# Reading Substitutions in a Minibinder for a DinB-like Protein

The target is a DinB-like domain-containing protein from Cytophagales: MKQLTLVLFLTFAGQLYAQDAPKSEFAKDFSPAWTTSTDIAVQVAEAMPENLYDFKPNDSSMTFREQIVHMAYTAYFLTTYFSQENKPAYDQPDMSTNTKEEVVQYLRDNIVKATEKINALSDDQMNEEVKVFSGKMMKRYMAIYFVQDHLTNHRAKANLYIRINNIKPPEYGFF

The starting design is a 78-residue minibinder: MTLEELKEAVKELKEEMEETLKKKSSSEALFFVDDLIGSMDQLVRNFERGEVTAEEADEALDDYRSILQGMKADFENQ

Structure prediction before any mutation:
């Protein structure tokens, strides 16, 4: 009875984990960096007070809201764009009047979508060459890696907006 | 395709993207377009260096045009 119950529980947990787990060796190795980067992005979005969500350092800069929405959208758009042959249409929503809570949830939702795309790709798919926007070919896993580079760029800018307003932003964290 | 032809195609596409953005009252699409413009400039540099073929440059231009068509359709459905 006790050993049979343990076996069933482990079998069920293993099946649930495998359904959510990355399929490729790249995605397994990438997961700690992606998870840390996206967790910090959410913490940055949460740290800015709602009354400062439309702050920008000057007229030519994005607002804080625009930084978060852009990060969220491009995480979803780029991971989808590089994951499949049938390319997604541009469909970034207008969130200029949404609450802070709605914008942060949009970021969370798009991180989930992006992570699902990354985790669903097989080793063979990750090693296929894809064309990137500069006209060059690269391994799909390198195009996926660049999505995190883009996220890091905007996350760092948004973090600085928080500091400009004399608020201590989230800690960076060394993994 | 020649380098001059690619530069002209990129210039025309940038102008069309900028005109498309003028019809939008918010700046959400501006920053996505700025990222694409950076990619177009890099395409021209890669072609000039011989790192991208004429066929690859044509394909990249078609990719940008497809994105622009999607943006136009999205803006018209706002």
């Amino acid at each position: 009875m006790k050993q049979l119950t343990l076996v069933l529980f482990l079998t069920f947990a293993g099946q649930l984990y495998a359904q959510d787990a990355p399929k490729s060796e790249f995605a397994k190795d990438f997961s700690p960096a992606w998870t840390t980067s996206t967790d910090i992005a959410v913490q940055v979005a949460e740290a800015m007070p709602e009354n400062l969500y439309d702050f920008k350092p000057n007229d030519s800069s994005m607002t804080f809201r625009e930084q978060i929405v852009h990060m969220a959208y491009t995480a979803y758009f780029l991971t989808t764009y590089f994951s499949q042959e049938n390319k997604p249409a541009y469909d970034q929503p207008d969130m200029s009047t949404n609450t802070k809570e709605e914008v942060v949830q949009y970021l969370r939702d798009n991180i989930v979508k992006a992570t699902e795309k990354i985790n669903a790709l097989s080793d063979d798919q990750m090693n296929e060459e894809v064309k990137v926007f500069s006209g060059k070919m690269m391994k799909r896993y390198m195009a996926i890696y660049f999505v995190q580079d883009h996220l890091t760029n905007h996350r760092a800018k948004a973090n600085l907006y928080i500091r400009i307003n004399n608020i201590k932003p989230p800690e960076y964290g060394f993994f | 395709m020649t380098l001059e032809e690619l530069k002209e195609a990129v210039k025309e596409l940038k102008e069309e993207m900028e005109e498309t953005l003028k019809k939008k009252s918010s700046s959400e699409a501006l920053f996505f377009v700025d990222d694409l413009i950076g990619s177009m400039d890099q395409l021209v540099r890669n072609f000039e260096r011989g790192e991208v073929t004429a066929e690859e440059a044509d394909e990249a231009l078609d990719d940008y045009r497809s994105i622009l068509q999607g943006m136009k359709a999205d803006f018209e459905n706002q």

On the target, the site includes a helical surface bearing Glu66, His70, Tyr73, Phe77 and His150, a loop from Ala89 to Asp94, and a strand-and-loop stretch from Lys131 to Met137. The binder meets it with its second and third helices and adjoining loops.

All structures and binding effects here are computed, not measured. Each mutant is made from the best binder so far, called the parent sequence, and compared with it.

## Mutant 1

Problem: Does changing serine 39 to threonine, glutamate 51 to glutamine and aspartate 74 to tyrosine sacrifice predicted binding strength?

Solution: Yes, severely, and the parent sequence stays. In the parent, these residues meet the target's Phe133, Lys136 and Tyr90, respectively. Glutamine cannot keep the salt bridge to Lys136, but the mutant has no reliable pose and no single substitution can be blamed.

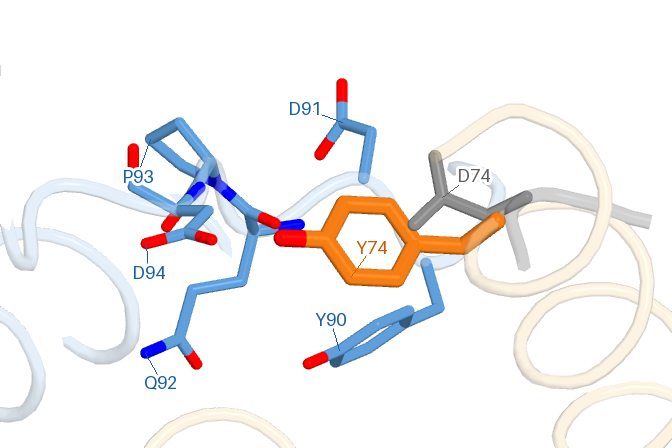
Aspartate 74 to tyrosine, overlaid on the parent's pose near target Tyr90 to Asp94, with the old side chain gray, the new orange and target residues blue. Only one of the repeated predictions is pictured each time, with dashes for its possible hydrogen bonds; the text follows the consensus of the predictions, so the two can differ.

## Mutant 2

Problem: What does changing leucine 43 to glutamate do to predicted binding?

Solution: It greatly impairs it and is discarded. Leu43, in the second helix, rests against the target's Ser134, while the mutant cannot be placed confidently. A charge may be costly where a nonpolar side chain was sheltered.

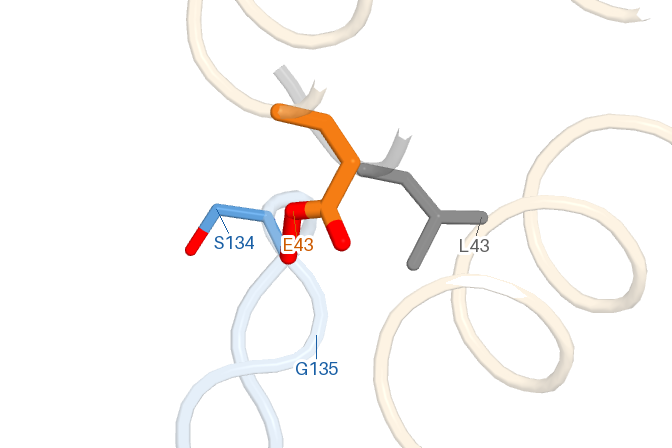
Leucine 43 to glutamate, beside target Ser134 and Gly135.

## Mutant 3

Problem: Would changing phenylalanine 32 to leucine be expected to weaken binding?

Solution: Yes, so the parent stands. From the second helix, Phe32 packs against the target's Tyr73, Thr74, Phe77 and Tyr90. Leucine retains only Tyr90, suggesting that greasiness alone cannot replace a broad ring in this aromatic pocket.

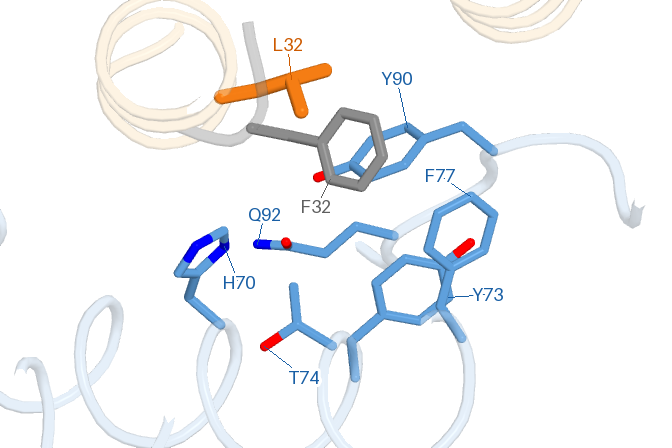
Phenylalanine 32 to leucine, among target Tyr73, Thr74, Phe77 and Tyr90.

## Mutant 4

Problem: Does changing phenylalanine 32 to glycine cost predicted binding strength?

Solution: Yes, and it is dropped. Glycine only grazes the target's His70 and Tyr90, and the binder's Asp74 now lies near the like-charged target Asp91. Again, the lost ring packing is the likely cause.

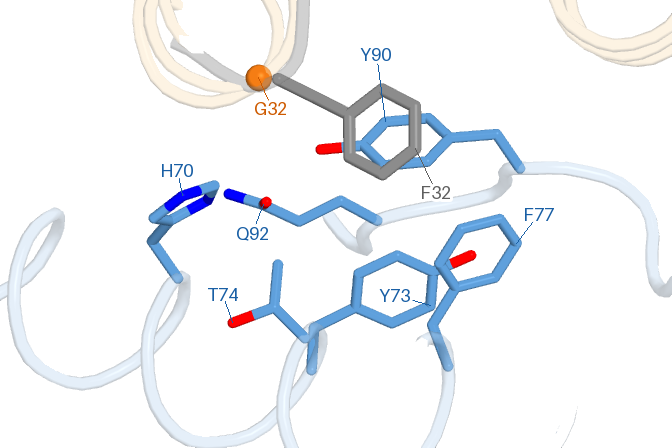
Phenylalanine 32 to glycine, near target His70, Tyr73, Phe77 and Tyr90.

## Mutant 5

Problem: How does changing phenylalanine 31 to glycine affect predicted binding?

Solution: It greatly enhances it, and this becomes the parent sequence. Phe31, in the second helix, lay against the target's Met62 and Glu66; glycine just brushes Met62 and His70. New hydrogen bonds join the binder's Ser26 to target Asp94, and the binder's Glu28 backbone to target Gln92. The ring may have obstructed a better fit.

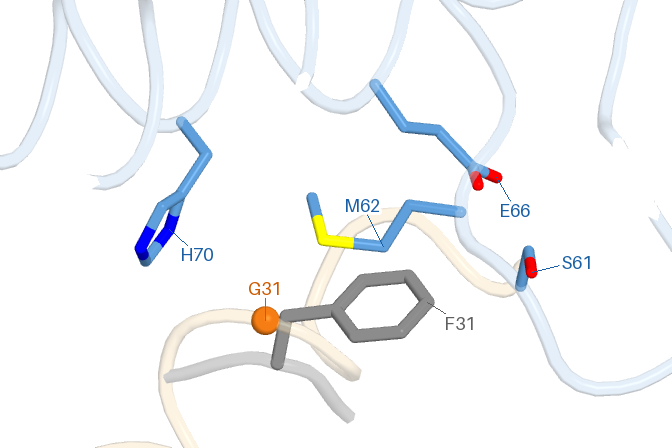
Phenylalanine 31 to glycine, near target Met62, Glu66 and His70.

## Mutant 6

Problem: Would a mutant changing leucine 43 to alanine, valine 52 to tyrosine and aspartate 74 to leucine be predicted to bind less well than its parent?

Solution: Yes, and it is set aside. Ala43 still meets the target's Ser134, and Leu74 adds target Asp91 to its Tyr90 contact. Tyr52 keeps the target's Gly135 but loses Lys136, and the binder's Ser26 loses its hydrogen bond. The cost cannot be assigned to one substitution.

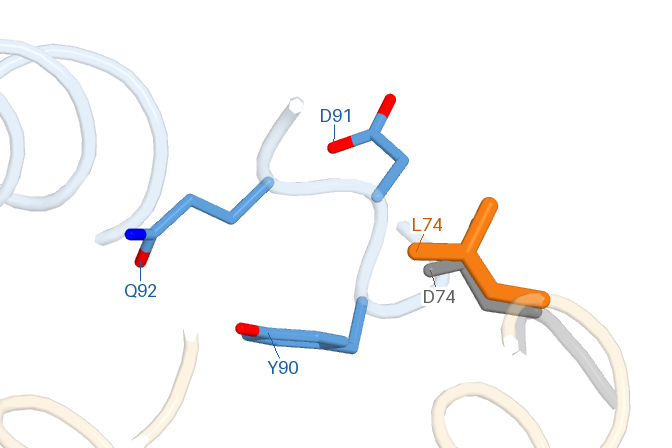
Aspartate 74 to leucine, beside target Tyr90, Asp91 and Gln92.

## Mutant 7

Problem: Does changing alanine 29 to arginine, phenylalanine 32 to leucine and valine 52 to alanine sacrifice predicted binding strength?

Solution: Yes, heavily, so the parent remains. Ala29 skimmed the target's Tyr90, Phe32 filled the aromatic pocket and Val52 lay on target Gly135 and Lys136. No dependable pose emerges. Leu32 was unfavorable alone, but the other substitutions may add to the loss.

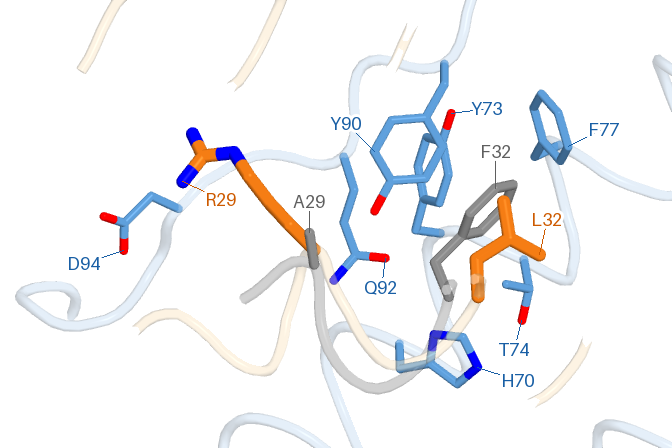
Phenylalanine 32 to leucine and alanine 29 to arginine, near target Tyr73, Phe77 and Tyr90.

## Mutant 8

Problem: What does changing glutamate 28 to lysine do to predicted binding?

Solution: It leaves it about unchanged and is not adopted. Glu28, in a loop, sits near the target's acidic Glu66 and Asp94. Lysine removes that like-charge pairing and still hydrogen-bonds to target Gln92, but the binder's Ser26 and Phe75 lose contacts. Charge here seems not to be decisive.

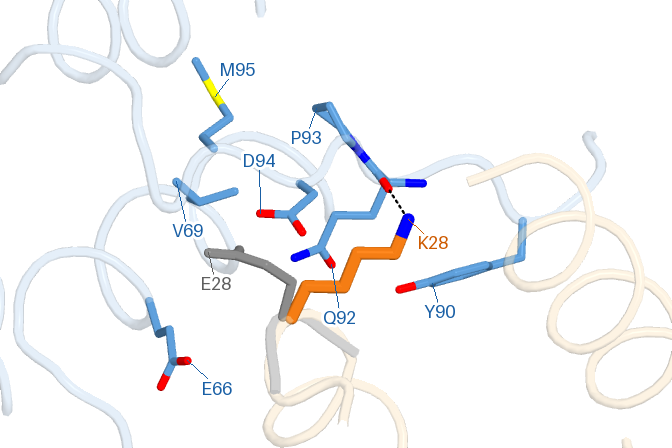
Glutamate 28 to lysine, near target Glu66, Gln92 and Asp94.

## Mutant 9

Problem: Would changing glutamate 28 to tryptophan be expected to weaken binding?

Solution: Yes, greatly, and it is discarded. Tryptophan keeps the backbone hydrogen bond to target Gln92 and packs against Gln92 and Asp94. However, the binder's Ser26 loses its hydrogen bond, and Phe32 leaves the target's Tyr73 and Thr74. The large double ring may pull Phe32 out of position.

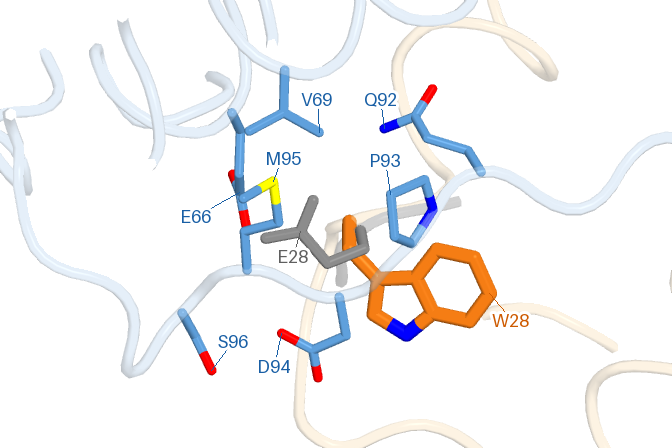
Glutamate 28 to tryptophan, beside target Gln92, Pro93 and Asp94.

## Mutant 10

Problem: Does changing serine 39 to phenylalanine cost predicted binding strength?

Solution: No, strength is roughly preserved, and the parent stays. Like serine, the ring touches the target's Phe133 from the second helix, and it also reaches Phe146. The binder's Leu36 loses Phe133 and Phe32 loses target Thr74, so gains and losses may cancel.

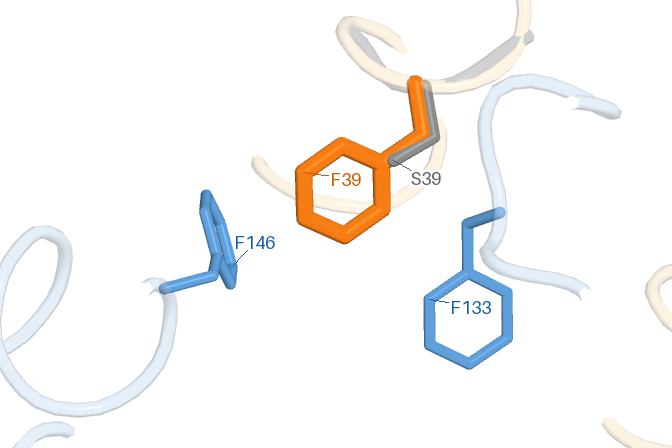
Serine 39 to phenylalanine, beside target Phe133 and Phe146.

## Mutant 11

Problem: How does changing valine 52 to lysine affect predicted binding?

Solution: It impairs it badly and is dropped. Val52 sits in a loop against the target's Gly135 and Lys136. With lysine the pose is uncertain, though repulsion from Lys136 is a plausible contributor.

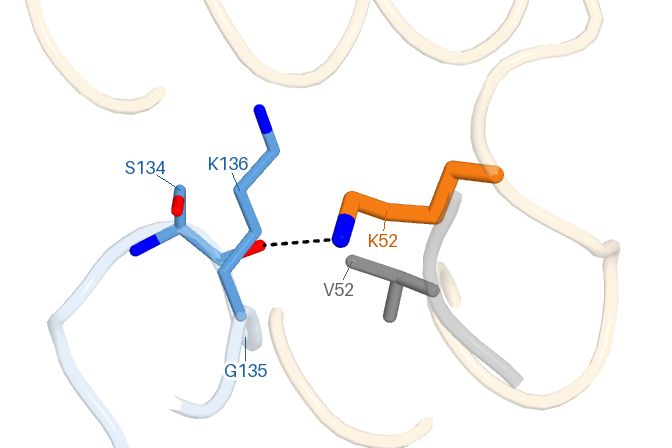
Valine 52 to lysine, near target Ser134, Gly135 and Lys136.

## Mutant 12

Problem: Would changing glutamate 59 to glutamine be expected to weaken binding?

Solution: No, it should bind about as well, and the parent is kept. This third-helix position loses its salt bridge to the target's Lys131 but still packs against it. The binder's Asp63 also pairs with Lys131, perhaps making the charge dispensable.

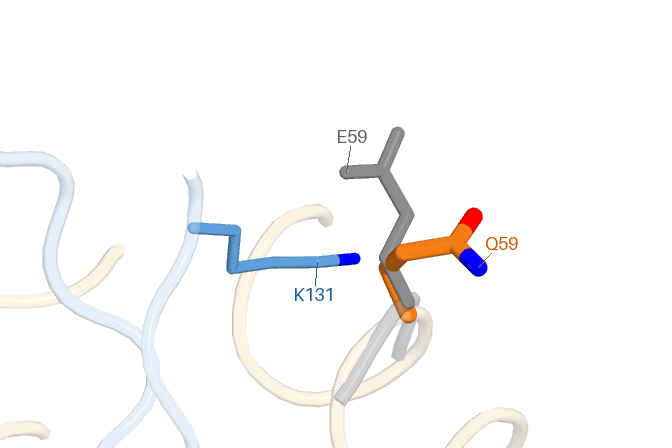
Glutamate 59 to glutamine, beside target Lys131.

## Mutant 13

Problem: Does changing glutamate 51 to alanine, isoleucine 67 to threonine and aspartate 74 to tyrosine sacrifice predicted binding strength?

Solution: Yes, severely, so the parent stands. Alanine cannot form the salt bridge to target Lys136, threonine offers target Phe133 less nonpolar surface, and tyrosine adds bulk beside target Tyr90. Without a trustworthy pose or separate mutants, their shares remain unknown.

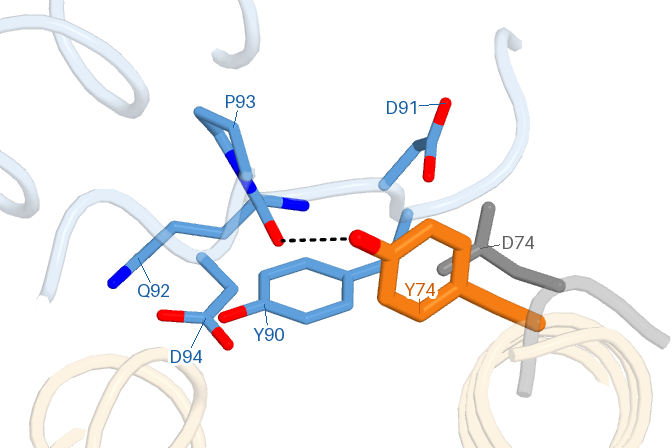
Aspartate 74 to tyrosine, near target Tyr90 to Asp94.

## Mutant 14

Problem: What does changing leucine 36 to glycine do to predicted binding?

Solution: It greatly impairs it and is discarded. Leu36 packs against the target's Phe133, whereas glycine makes no lasting contact. The binder's Phe32 also loses target Tyr73 and Thr74, suggesting that leucine helps seat the second helix.

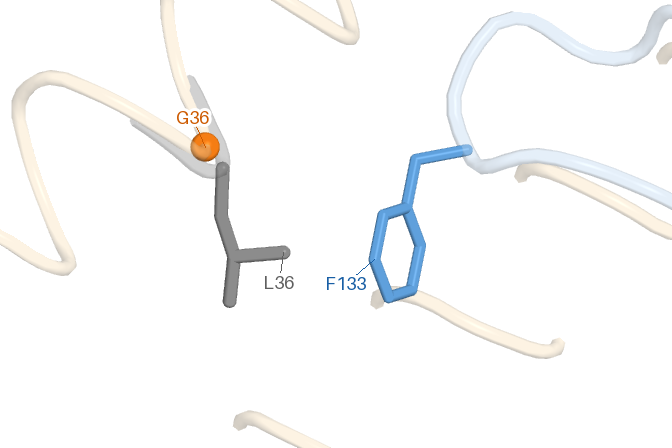
Leucine 36 to glycine, beside target Phe133.

## Mutant 15

Problem: Would a mutant changing glycine 31 to valine, phenylalanine 32 to tyrosine and serine 39 to valine be predicted to bind less well than its parent?

Solution: Yes, far less well, and it is set aside. The substitutions restore bulk near the target's Met62, add a hydroxyl to the pocket-filling ring and put a branched side chain by target Phe133. No convincing pose results, and the cause is unresolved.

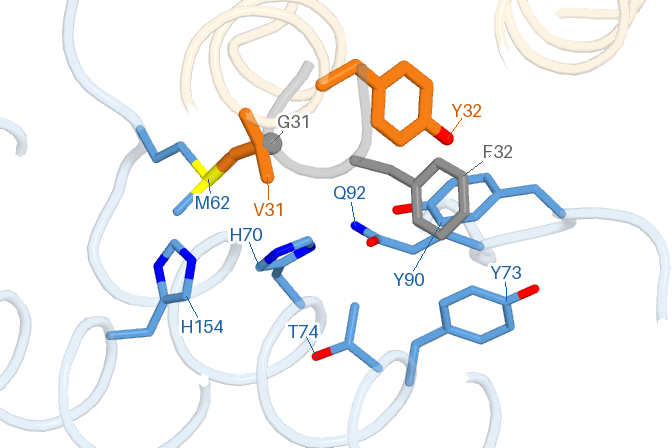
Phenylalanine 32 to tyrosine and glycine 31 to valine, near target Met62, His70, Tyr73 and Tyr90.

## Mutant 16

Problem: Does changing leucine 36 to tyrosine cost predicted binding strength?

Solution: Yes, a great deal, so leucine stays. Tyrosine still meets the target's Phe133, but the binder's Ser26 and Glu28 lose their hold on the target loop at Gln92 and Asp94. Since glycine also fares poorly, this position seems to need a particular size and shape.

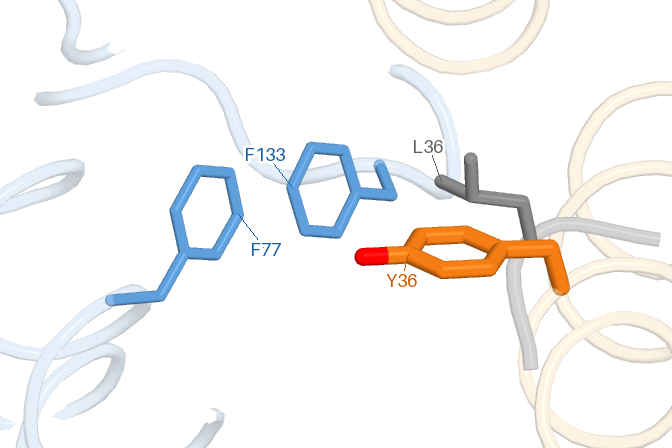
Leucine 36 to tyrosine, near target Phe77 and Phe133.

## Mutant 17

Problem: How does changing glutamate 28 to tyrosine, alanine 29 to serine and glycine 70 to serine affect predicted binding?

Solution: It enhances it, giving a new parent sequence. Tyr28 keeps the backbone hydrogen bond to target Gln92 and lies along Gln92, Pro93 and Asp94, apparently fitting better than tryptophan. Positions 29 and 70 previously only grazed the target's Tyr90. Now Ser29 hydrogen-bonds to it, while Ser70 bonds to its backbone and touches target Ala89.

The binder's Phe32 gains a backbone hydrogen bond to target His70 but loses Thr74, and the Ser26 bond disappears. The improvement belongs to the substitutions as a group.

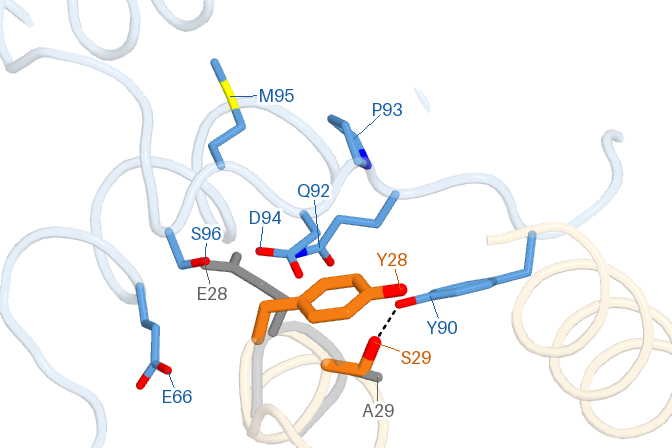
Glutamate 28 to tyrosine and alanine 29 to serine, beside target Tyr90, Gln92, Pro93 and Asp94.

## Mutant 18

Problem: Would changing aspartate 74 to histidine be expected to weaken binding?

Solution: No, it should bind about as well, and the parent is retained. From the third helix, histidine keeps the contact with target Tyr90, adds Asp91 and hydrogen-bonds to the Gln92 backbone. These extra contacts bring no evident advantage.

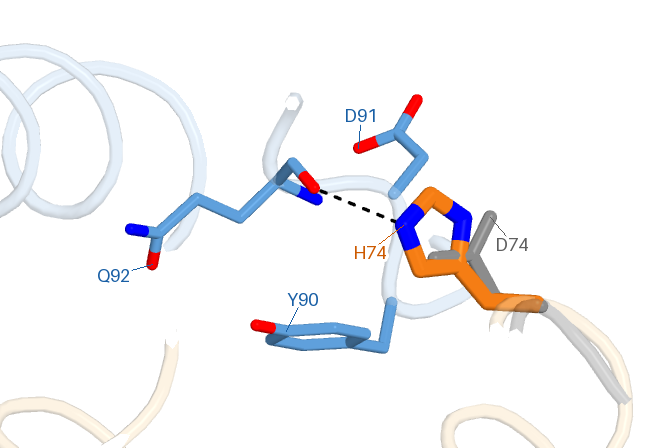
Aspartate 74 to histidine, beside target Tyr90, Asp91 and Gln92.

## What this target wants

The best design is mutant 17, carrying Tyr28, Ser29, Gly31 and Ser70. It has a confidently modelled interface and is predicted to bind far better than the starting design.

Its sequence is: MTLEELKEAVKELKEEMEETLKKKSSSYSLGFVDDLIGSMDQLVRNFERGEVTAEEADEALDDYRSILQSMKADFENQ

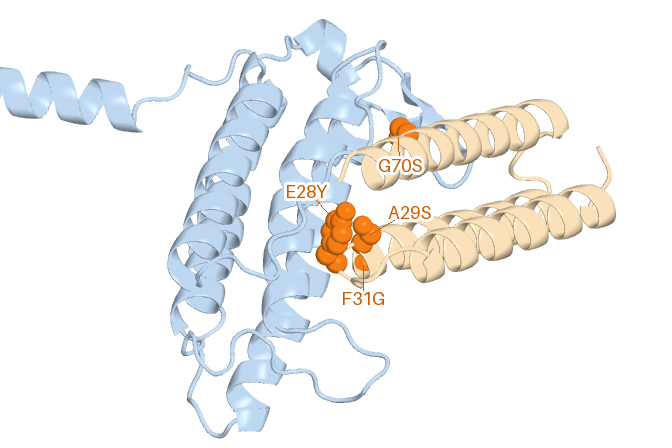
The final complex, with the target pale blue, the binder pale orange and side chains that differ from the start as orange spheres.

The predictions favor a binder with phenylalanine at 32, filling the pocket of target Tyr73, Phe77 and Tyr90, and glycine at 31 to leave room beside it. They favor leucine at 36 against target Phe133, and nonpolar Leu43 and Val52 along target Ser134 and Gly135. Tyr28 with small hydrogen-bonding serines at 29 and 70 is favored as a set along the target's Tyr90 loop.

The modelled interface also uses the binder's Asp35 to bond with target His70, His150 and His154, Glu51 to pair with target Lys136, and Tyr64 and Ile67 to cover target Phe133, although none is tested alone. Binder positions 39, 59 and 74 each tolerate a substitution without clear gain.

The predictions argue against a bulky ring at 31, a smaller side chain at 32, glycine or tyrosine at 36, tryptophan at 28, glutamate at 43 and lysine at 52. Overall, they favor substitutions that keep the neighboring residues well seated over those that merely add contacts.